Biochemist: The target is a DUF1579 domain-containing protein from Bacteroidota.

Target sequence: MKNIQYTGQTLALLILLALKLSLVHAQTTWPEAPVMVNAKITSSGQLEITPSSTSSPKDFDFLAGKWAMHNKRLKTRLNNCTEWVEYESTDENFGTILNGLGNMDIFRTAFNQAGGMSYEGLTLRLFNPQTRLWSLYWVDSNSGTMDPPVIGSFEGNIGKFFCKDIFNGKPILVVFVWDKTDKDNPVWSQAFSPDNGVTWEWNLTNTSHRIK

Starting minibinder: RRAYDDEYLELAFEAMQEASRSGKAEDFRRARELLIKAIGDANPELAERVRRMSDEELAKFASRMARQYFGGA

Predicted structure:
Amino acid sequence: MKNIQYTGQTLALLILLALKLSLVHAQTTWPEAPVMVNAKITSSGQLEITPSSTSSPKDFDFLAGKWAMHNKRLKTRLNNCTEWVEYESTDENFGTILNGLGNMDIFRTAFNQAGGMSYEGLTLRLFNPQTRLWSLYWVDSNSGTMDPPVIGSFEGNIGKFFCKDIFNGKPILVVFVWDKTDKDNPVWSQAFSPDNGVTWEWNLTNTSHRIK
Amino acid sequence: RRAYDDEYLELAFEAMQEASRSGKAEDFRRARELLIKAIGDANPELAERVRRMSDEELAKFASRMARQYFGGA
Repeated sequence: MKNIQYTGQTLALLILLALKLSLVHAQTTWPEAPVMVNAKITSSGQLEITPSSTSSPKDFDFLAGKWAMHNKRLKTRLNNCTEWVEYESTDENFGTILNGLGNMDIFRTAFNQAGGMSYEGLTLRLFNPQTRLWSLYWVDSNSGTMDPPVIGSFEGNIGKFFCKDIFNGKPILVVFVWDKTDKDNPVWSQAFSPDNGVTWEWNLTNTSHRIK
Repeated sequence: RRAYDDEYLELAFEAMQEASRSGKAEDFRRARELLIKAIGDANPELAERVRRMSDEELAKFASRMARQYFGGA
């Protein structure tokens, strides 16, 4: 039978572990390094993307349905900012389209209290069966024109998708990372690299839960 | 270095949606002015580039900013 002193030490350890777990849950957990997986900058400066060994046209099937999203955005970027802004959004995913080669959704958030208008973004996801790569296209309610795609694949439950972009007038690389380890609570994360993938600033993330 | 003004930035995104629906030059001028105010002190060189953009370029620029701001894909 454990004595009172031993039982008190066990309870204290359990409380400390619970506090530690609570602190871990309060902090944003970023995707593990290395970031540049199945992606490289060639000697000519081109971004080259190759498919993962598990890439599949079913890789976005988990997204089907409606989602409530909690978003955290770094207030300013590529300048050592530590201040975050949080906001809520919804996403409505239409499931598999194009006989299994496509996936599509609409992201919505409200930002204008005076006008009542919401912001909408649509993602069209297309699987190329010849390359085994996904192309993720974005269009929104500002322009009605489609951006160049963000390209990549899932390795198991972790999907990494890359593109070149411009931020604040300067060239960057962007990575989107989907984590579908918990398919009912997926996590999406974004990072920028100002130096061709050598260093990365994680600067946007959302966590989602399925709603009716 | 100063941050972009989030309040003006969101007003700019809203005004850009109105301009894209209406197609009216005055609506594009309003959206451009709001975007310049959002950027201004944080990046005067970029604000000056925004001033010189065509309306089509402005809409694409605003979409790219909104994707970076809200997240998407």

Structural biologist: Every structure and outcome here is computed rather than measured, with effects judged at the predicted interface.

Biochemist: With the binder mutation S20A, is binding tightened or loosened?

Structural biologist: Seemingly neither, in the prediction. This helix 1 serine hydrogen-bonds to the backbone of target N142, whereas alanine just rests against that residue. The bond appears dispensable, and the starting sequence remains the working design.

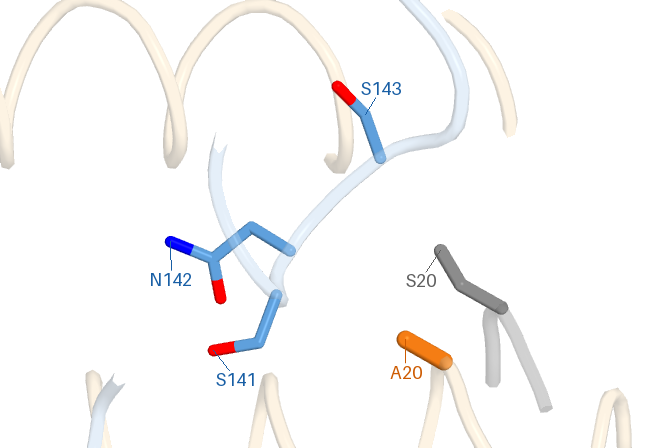
S20A near target S141, N142 and S143, with the old side chain gray, the new one orange and target residues blue. Only one of the repeated predictions is pictured each time, with dashes for its possible hydrogen bonds; the text goes by what most predictions agree on, which may be fewer bonds.

Biochemist: Should I expect F70Y to boost binding?

Structural biologist: Yes, a boost is predicted. In helix 4, the phenylalanine lies against target Y87 and F111, with a backbone hydrogen bond to Y87. Tyrosine keeps all that and also touches and hydrogen-bonds to target R73. A hydroxyl plausibly suits this mixed aromatic and polar patch. F70Y joins the working design.

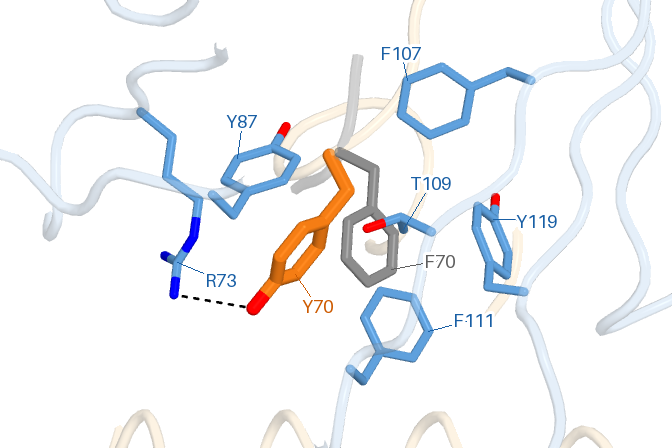
F70Y among target R73, Y87, F107, T109, F111 and Y119.

Biochemist: Is the interaction likely to be reinforced by E14K?

Structural biologist: Yes, likely reinforced, according to the model. The helix 1 glutamate hydrogen-bonds to the backbone of target M117; lysine instead leans on target F111, perhaps because its long hydrocarbon stem suits a ring. Binder D6 also gains a salt bridge to target K75, so the benefit may be partly indirect. E14K is kept.

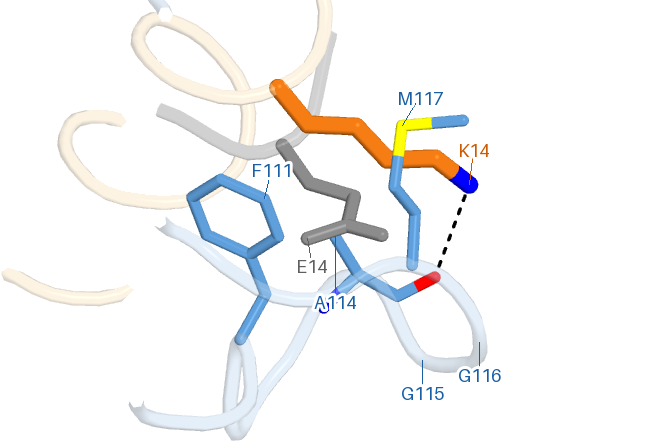
E14K beside target F111 and residues A114 to M117.

Biochemist: Is binding worse or better with E10K+K14Q?

Structural biologist: Far worse, as predicted. In helix 1, E10 hydrogen-bonds to the backbone of target N112, while lysine there touches target F111 instead. Q14 gives up F111 for hydrogen bonds to target N112 and G115. Binder D6 loses its bridge to target K75, and binder N43 its bonds to target N168. The blame can't be divided between the mutations, and both are dropped.

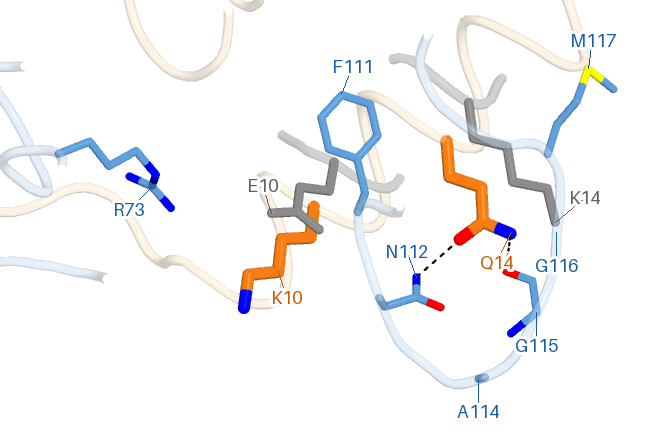
E10K+K14Q near target R73, F111, N112 and G115.

Biochemist: With Y70F+G72K, is binding tightened or loosened?

Structural biologist: Loosened, by the look of the prediction. In the working design, Y70 now nestles among target Y87, F107, T109 and Y119; phenylalanine retains only Y87. In the binder's tail, G72 merely grazes the target's aromatic rings, and lysine reaches target W188. Undoing the earlier tyrosine gain probably contributes, but the lysine's own effect is unknown. Neither is kept.

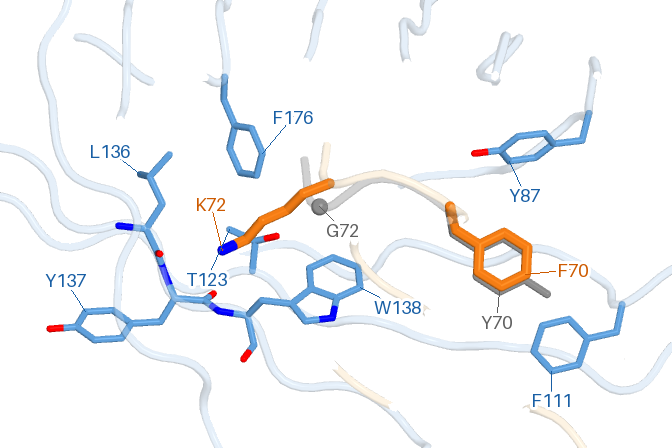
Y70F+G72K with target Y87, F111, W138 and F176.

Biochemist: Should I expect R64E+Y69F to boost binding?

Structural biologist: No, expect a steep decline. Both sit in helix 4. R64 forms salt bridges with target D147 and D165, whereas glutamate puts a negative charge next to D147. At 69, phenylalanine still touches target R73 and adds R77 and F167, but the hydrogen bonds to target R73 and Y87 go. Repulsion is the natural suspect, though this pair can't prove it. The working design stands.

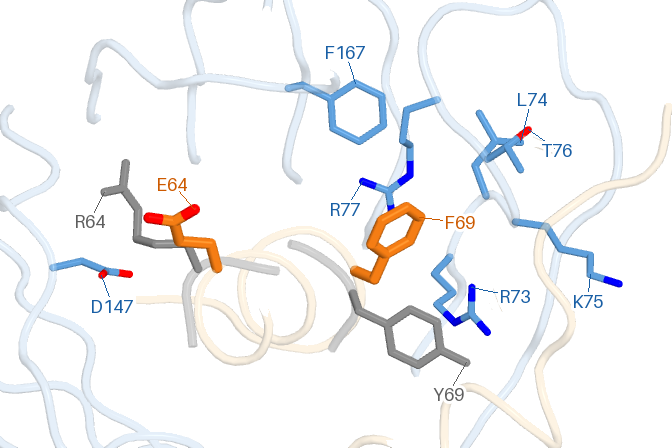
R64E+Y69F near target R73, R77, D147 and F167.

Biochemist: Is the interaction likely to be reinforced by Y69F+A73L?

Structural biologist: Yes, the model has it reinforced. In the binder's tail, A73 touches target W178 and makes backbone hydrogen bonds to target T123 and R125. Leucine instead settles among target L136, W138, V150 and F176, with a backbone bond to W178. F69 loses the side-chain hydrogen bond to target R73 but keeps its backbone bonds this time. Filling a hydrophobic pocket is a plausible explanation, though neither mutation is isolated. Both are carried forward.

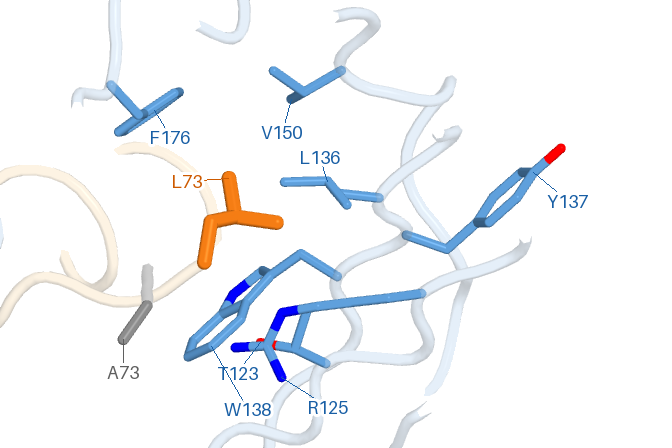
A73L among target L136, W138, V150 and F176.

Biochemist: Is binding worse or better with R64L?

Structural biologist: Worse, by prediction. The arginine lies along target D165 and I166 and forms a salt bridge with D165; leucine hardly reaches either. Together with the glutamate variant, this suggests that the acidic patch favors a long, positive side chain. R64 stays.

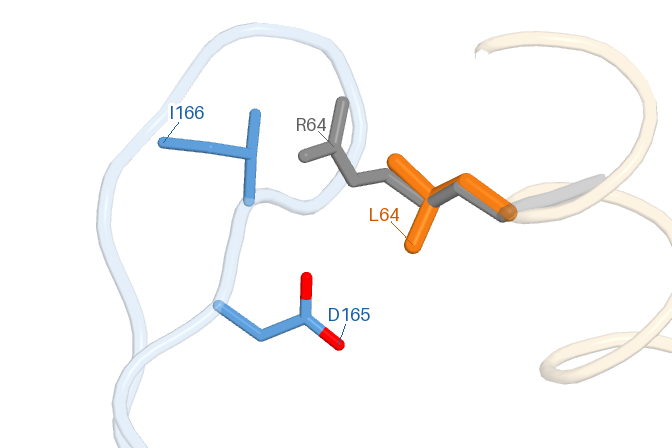
R64L beside target D165 and I166.

Biochemist: With S20M, is binding tightened or loosened?

Structural biologist: Apparently neither, in the model. Methionine trades the serine's hydrogen bond to target N142 for contact with N142 and S143. With alanine also neutral, this position seems tolerant of both small and large side chains. The working design keeps serine.

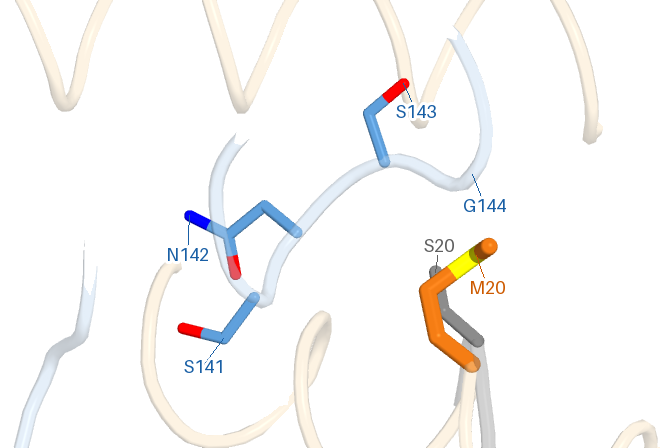
S20M beside target residues S141 to G144.

Biochemist: Should I expect Q68E to boost binding?

Structural biologist: No, a decline is expected. This helix 4 glutamine hydrogen-bonds to target D165 and the backbone of I166, and touches F192. Glutamate gains a salt bridge to target R77 but loses those contacts. It lacks the amide's hydrogen-bond donor and would repel D165, which probably outweighs the new bridge. Q68 remains.

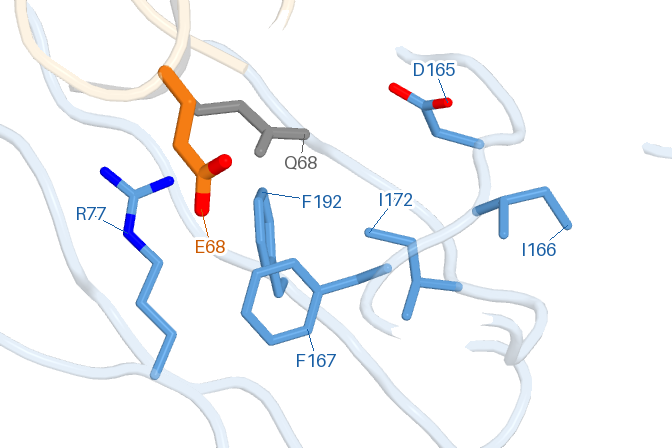
Q68E among target R77, D165, I166 and F192.

Biochemist: Is the interaction likely to be reinforced by A66Y?

Structural biologist: No, the prediction has it undermined. The helix 4 alanine sits against target Y119. Tyrosine adds target F111 and W138 and a hydrogen bond to T109, yet binder N43 and L46 lose contacts with target N168, and binder R64 with target I166. The bulky ring may shift how the binder sits. Alanine is retained.

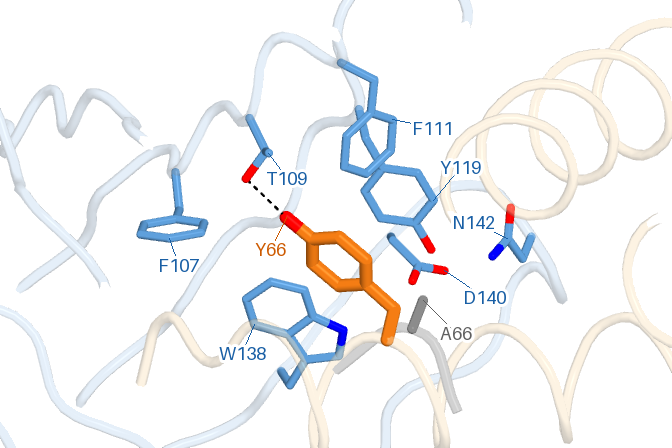
A66Y among target T109, F111, Y119 and W138.

Biochemist: Is binding worse or better with M16L?

Structural biologist: Much worse, as computed. Both side chains touch target N142 from helix 1, and little else is lost beyond binder R64's contact with target I166. The contacts don't explain a drop this large; possibly branched leucine fits less well than flexible methionine. M16 stays.

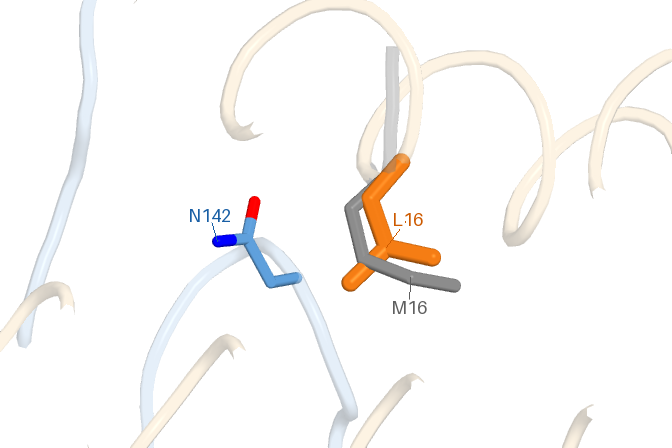
M16L beside target N142.

Biochemist: With F13M, is binding tightened or loosened?

Structural biologist: Greatly loosened, judging by the prediction. Methionine still meets target F111 from helix 1, but the ring-to-ring contact is gone. Binder K14 also leaves F111, binder Q17 loses its hydrogen bond to target S118, and binder D6 its bridge to target K75. The rigid ring may steady this whole face of the helix, and the working design keeps it.

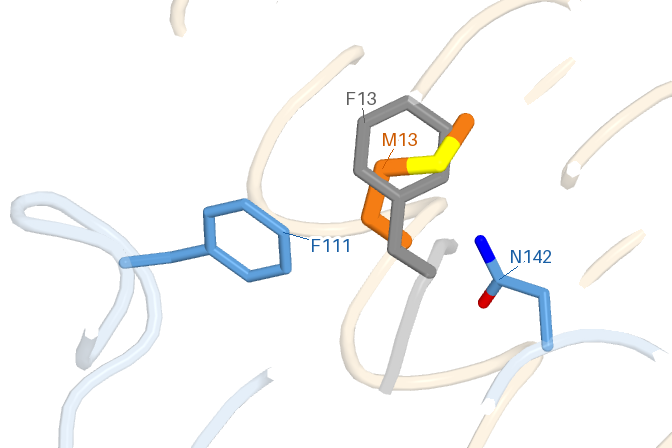
F13M near target F111 and N142.

Biochemist: Should I expect D6N to boost binding?

Structural biologist: No, expect a large decline. Early in helix 1, the aspartate forms salt bridges with target R73 and K75. Asparagine is similar in size but neutral, and manages only a hydrogen bond to R73. Binder F69 also loses its backbone bond to that arginine. The negative charge seems to be what matters, so D6 stays.

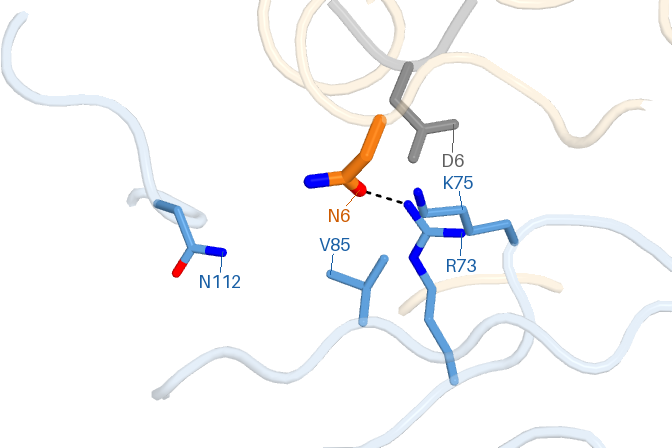
D6N near target R73, K75, V85 and N112.

Biochemist: Is the interaction likely to be reinforced by Q17N+S20M?

Structural biologist: No, the model leaves it about as is. In helix 1, the shorter N17 still touches target F111, M117 and S141 and hydrogen-bonds to S141, swapping a bond to the target's S118 backbone for one to N142. M20 again trades its hydrogen bond for contact with target N142 and S143. Since S20M alone is neutral, either amide seems to serve at 17. Neither mutation is adopted.

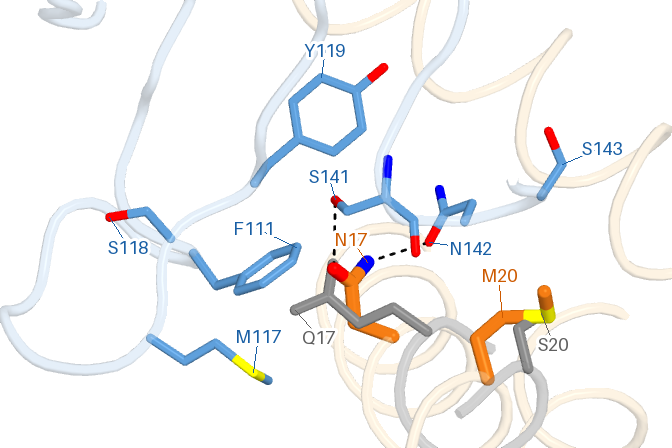
Q17N+S20M with target F111, M117, S118, S141, N142 and S143.

Biochemist: Is binding worse or better with Y4H?

Structural biologist: Worse, in the prediction. From the binder's opening loop, tyrosine hydrogen-bonds to target N168. Histidine, perhaps too short, finds no lasting contact, and binder N43 also loses a hydrogen bond to N168. Y4 is retained.

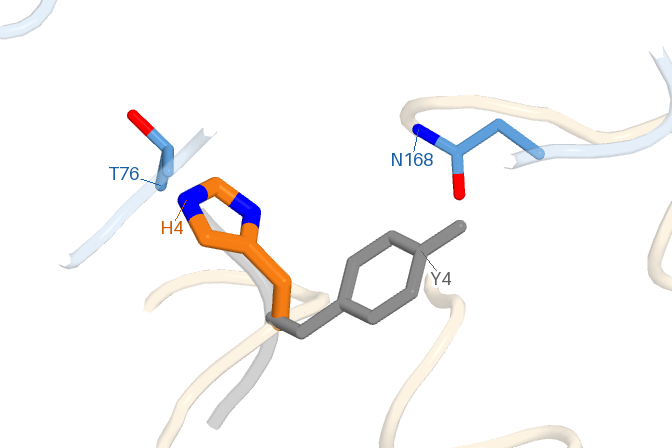
Y4H near target T76 and N168.

Biochemist: Which design comes out best overall?

Structural biologist: The working design carrying E14K+Y69F+F70Y+A73L. Its interface is confidently modelled and its predicted binding is far better than the start's, though whether it really binds is unknown.

Final sequence: RRAYDDEYLELAFKAMQEASRSGKAEDFRRARELLIKAIGDANPELAERVRRMSDEELAKFASRMARQFYGGL

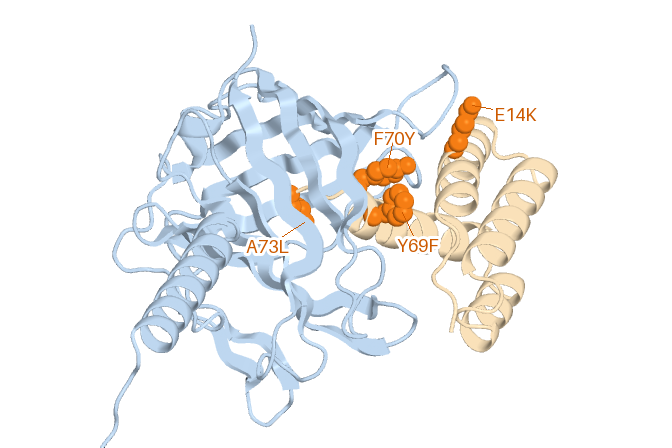
The whole final complex, with the target pale blue, the binder pale orange and side chains that differ from the start as orange spheres.

Biochemist: So what does this target want from a binder?

Structural biologist: The predictions favor an interface carried by helix 1, helix 4 and the tail. Charges should complement the target: aspartate at binder position 6 for target R73 and K75, and arginine at 64 for target D165, which binder R67 also bridges. Position 68 favors glutamine, which can donate hydrogen bonds to the same patch.

Around target F111, the preference is for phenylalanine at binder position 13 and lysine over glutamate at 14. Position 70 favors tyrosine among the target's aromatic rings. Leucine at binder position 73 fills the hydrophobic pocket by target L136 and F176, though its predicted gain comes paired with F69. Tyrosine at 4 reaches target N168, and methionine is preferred at 16 for unclear reasons. Position 20 is tolerant, and 17 appears to accept either amide.

The predictions argue against neutralizing 6, removing the ring at 13, branching at 16, losing the positive charge at 64, crowding 66 or putting an acid at 68. Several variants with weaker predicted binding also lose binder N43's hydrogen bonds to target N168, so a new local contact is worth weighing against what it disturbs elsewhere.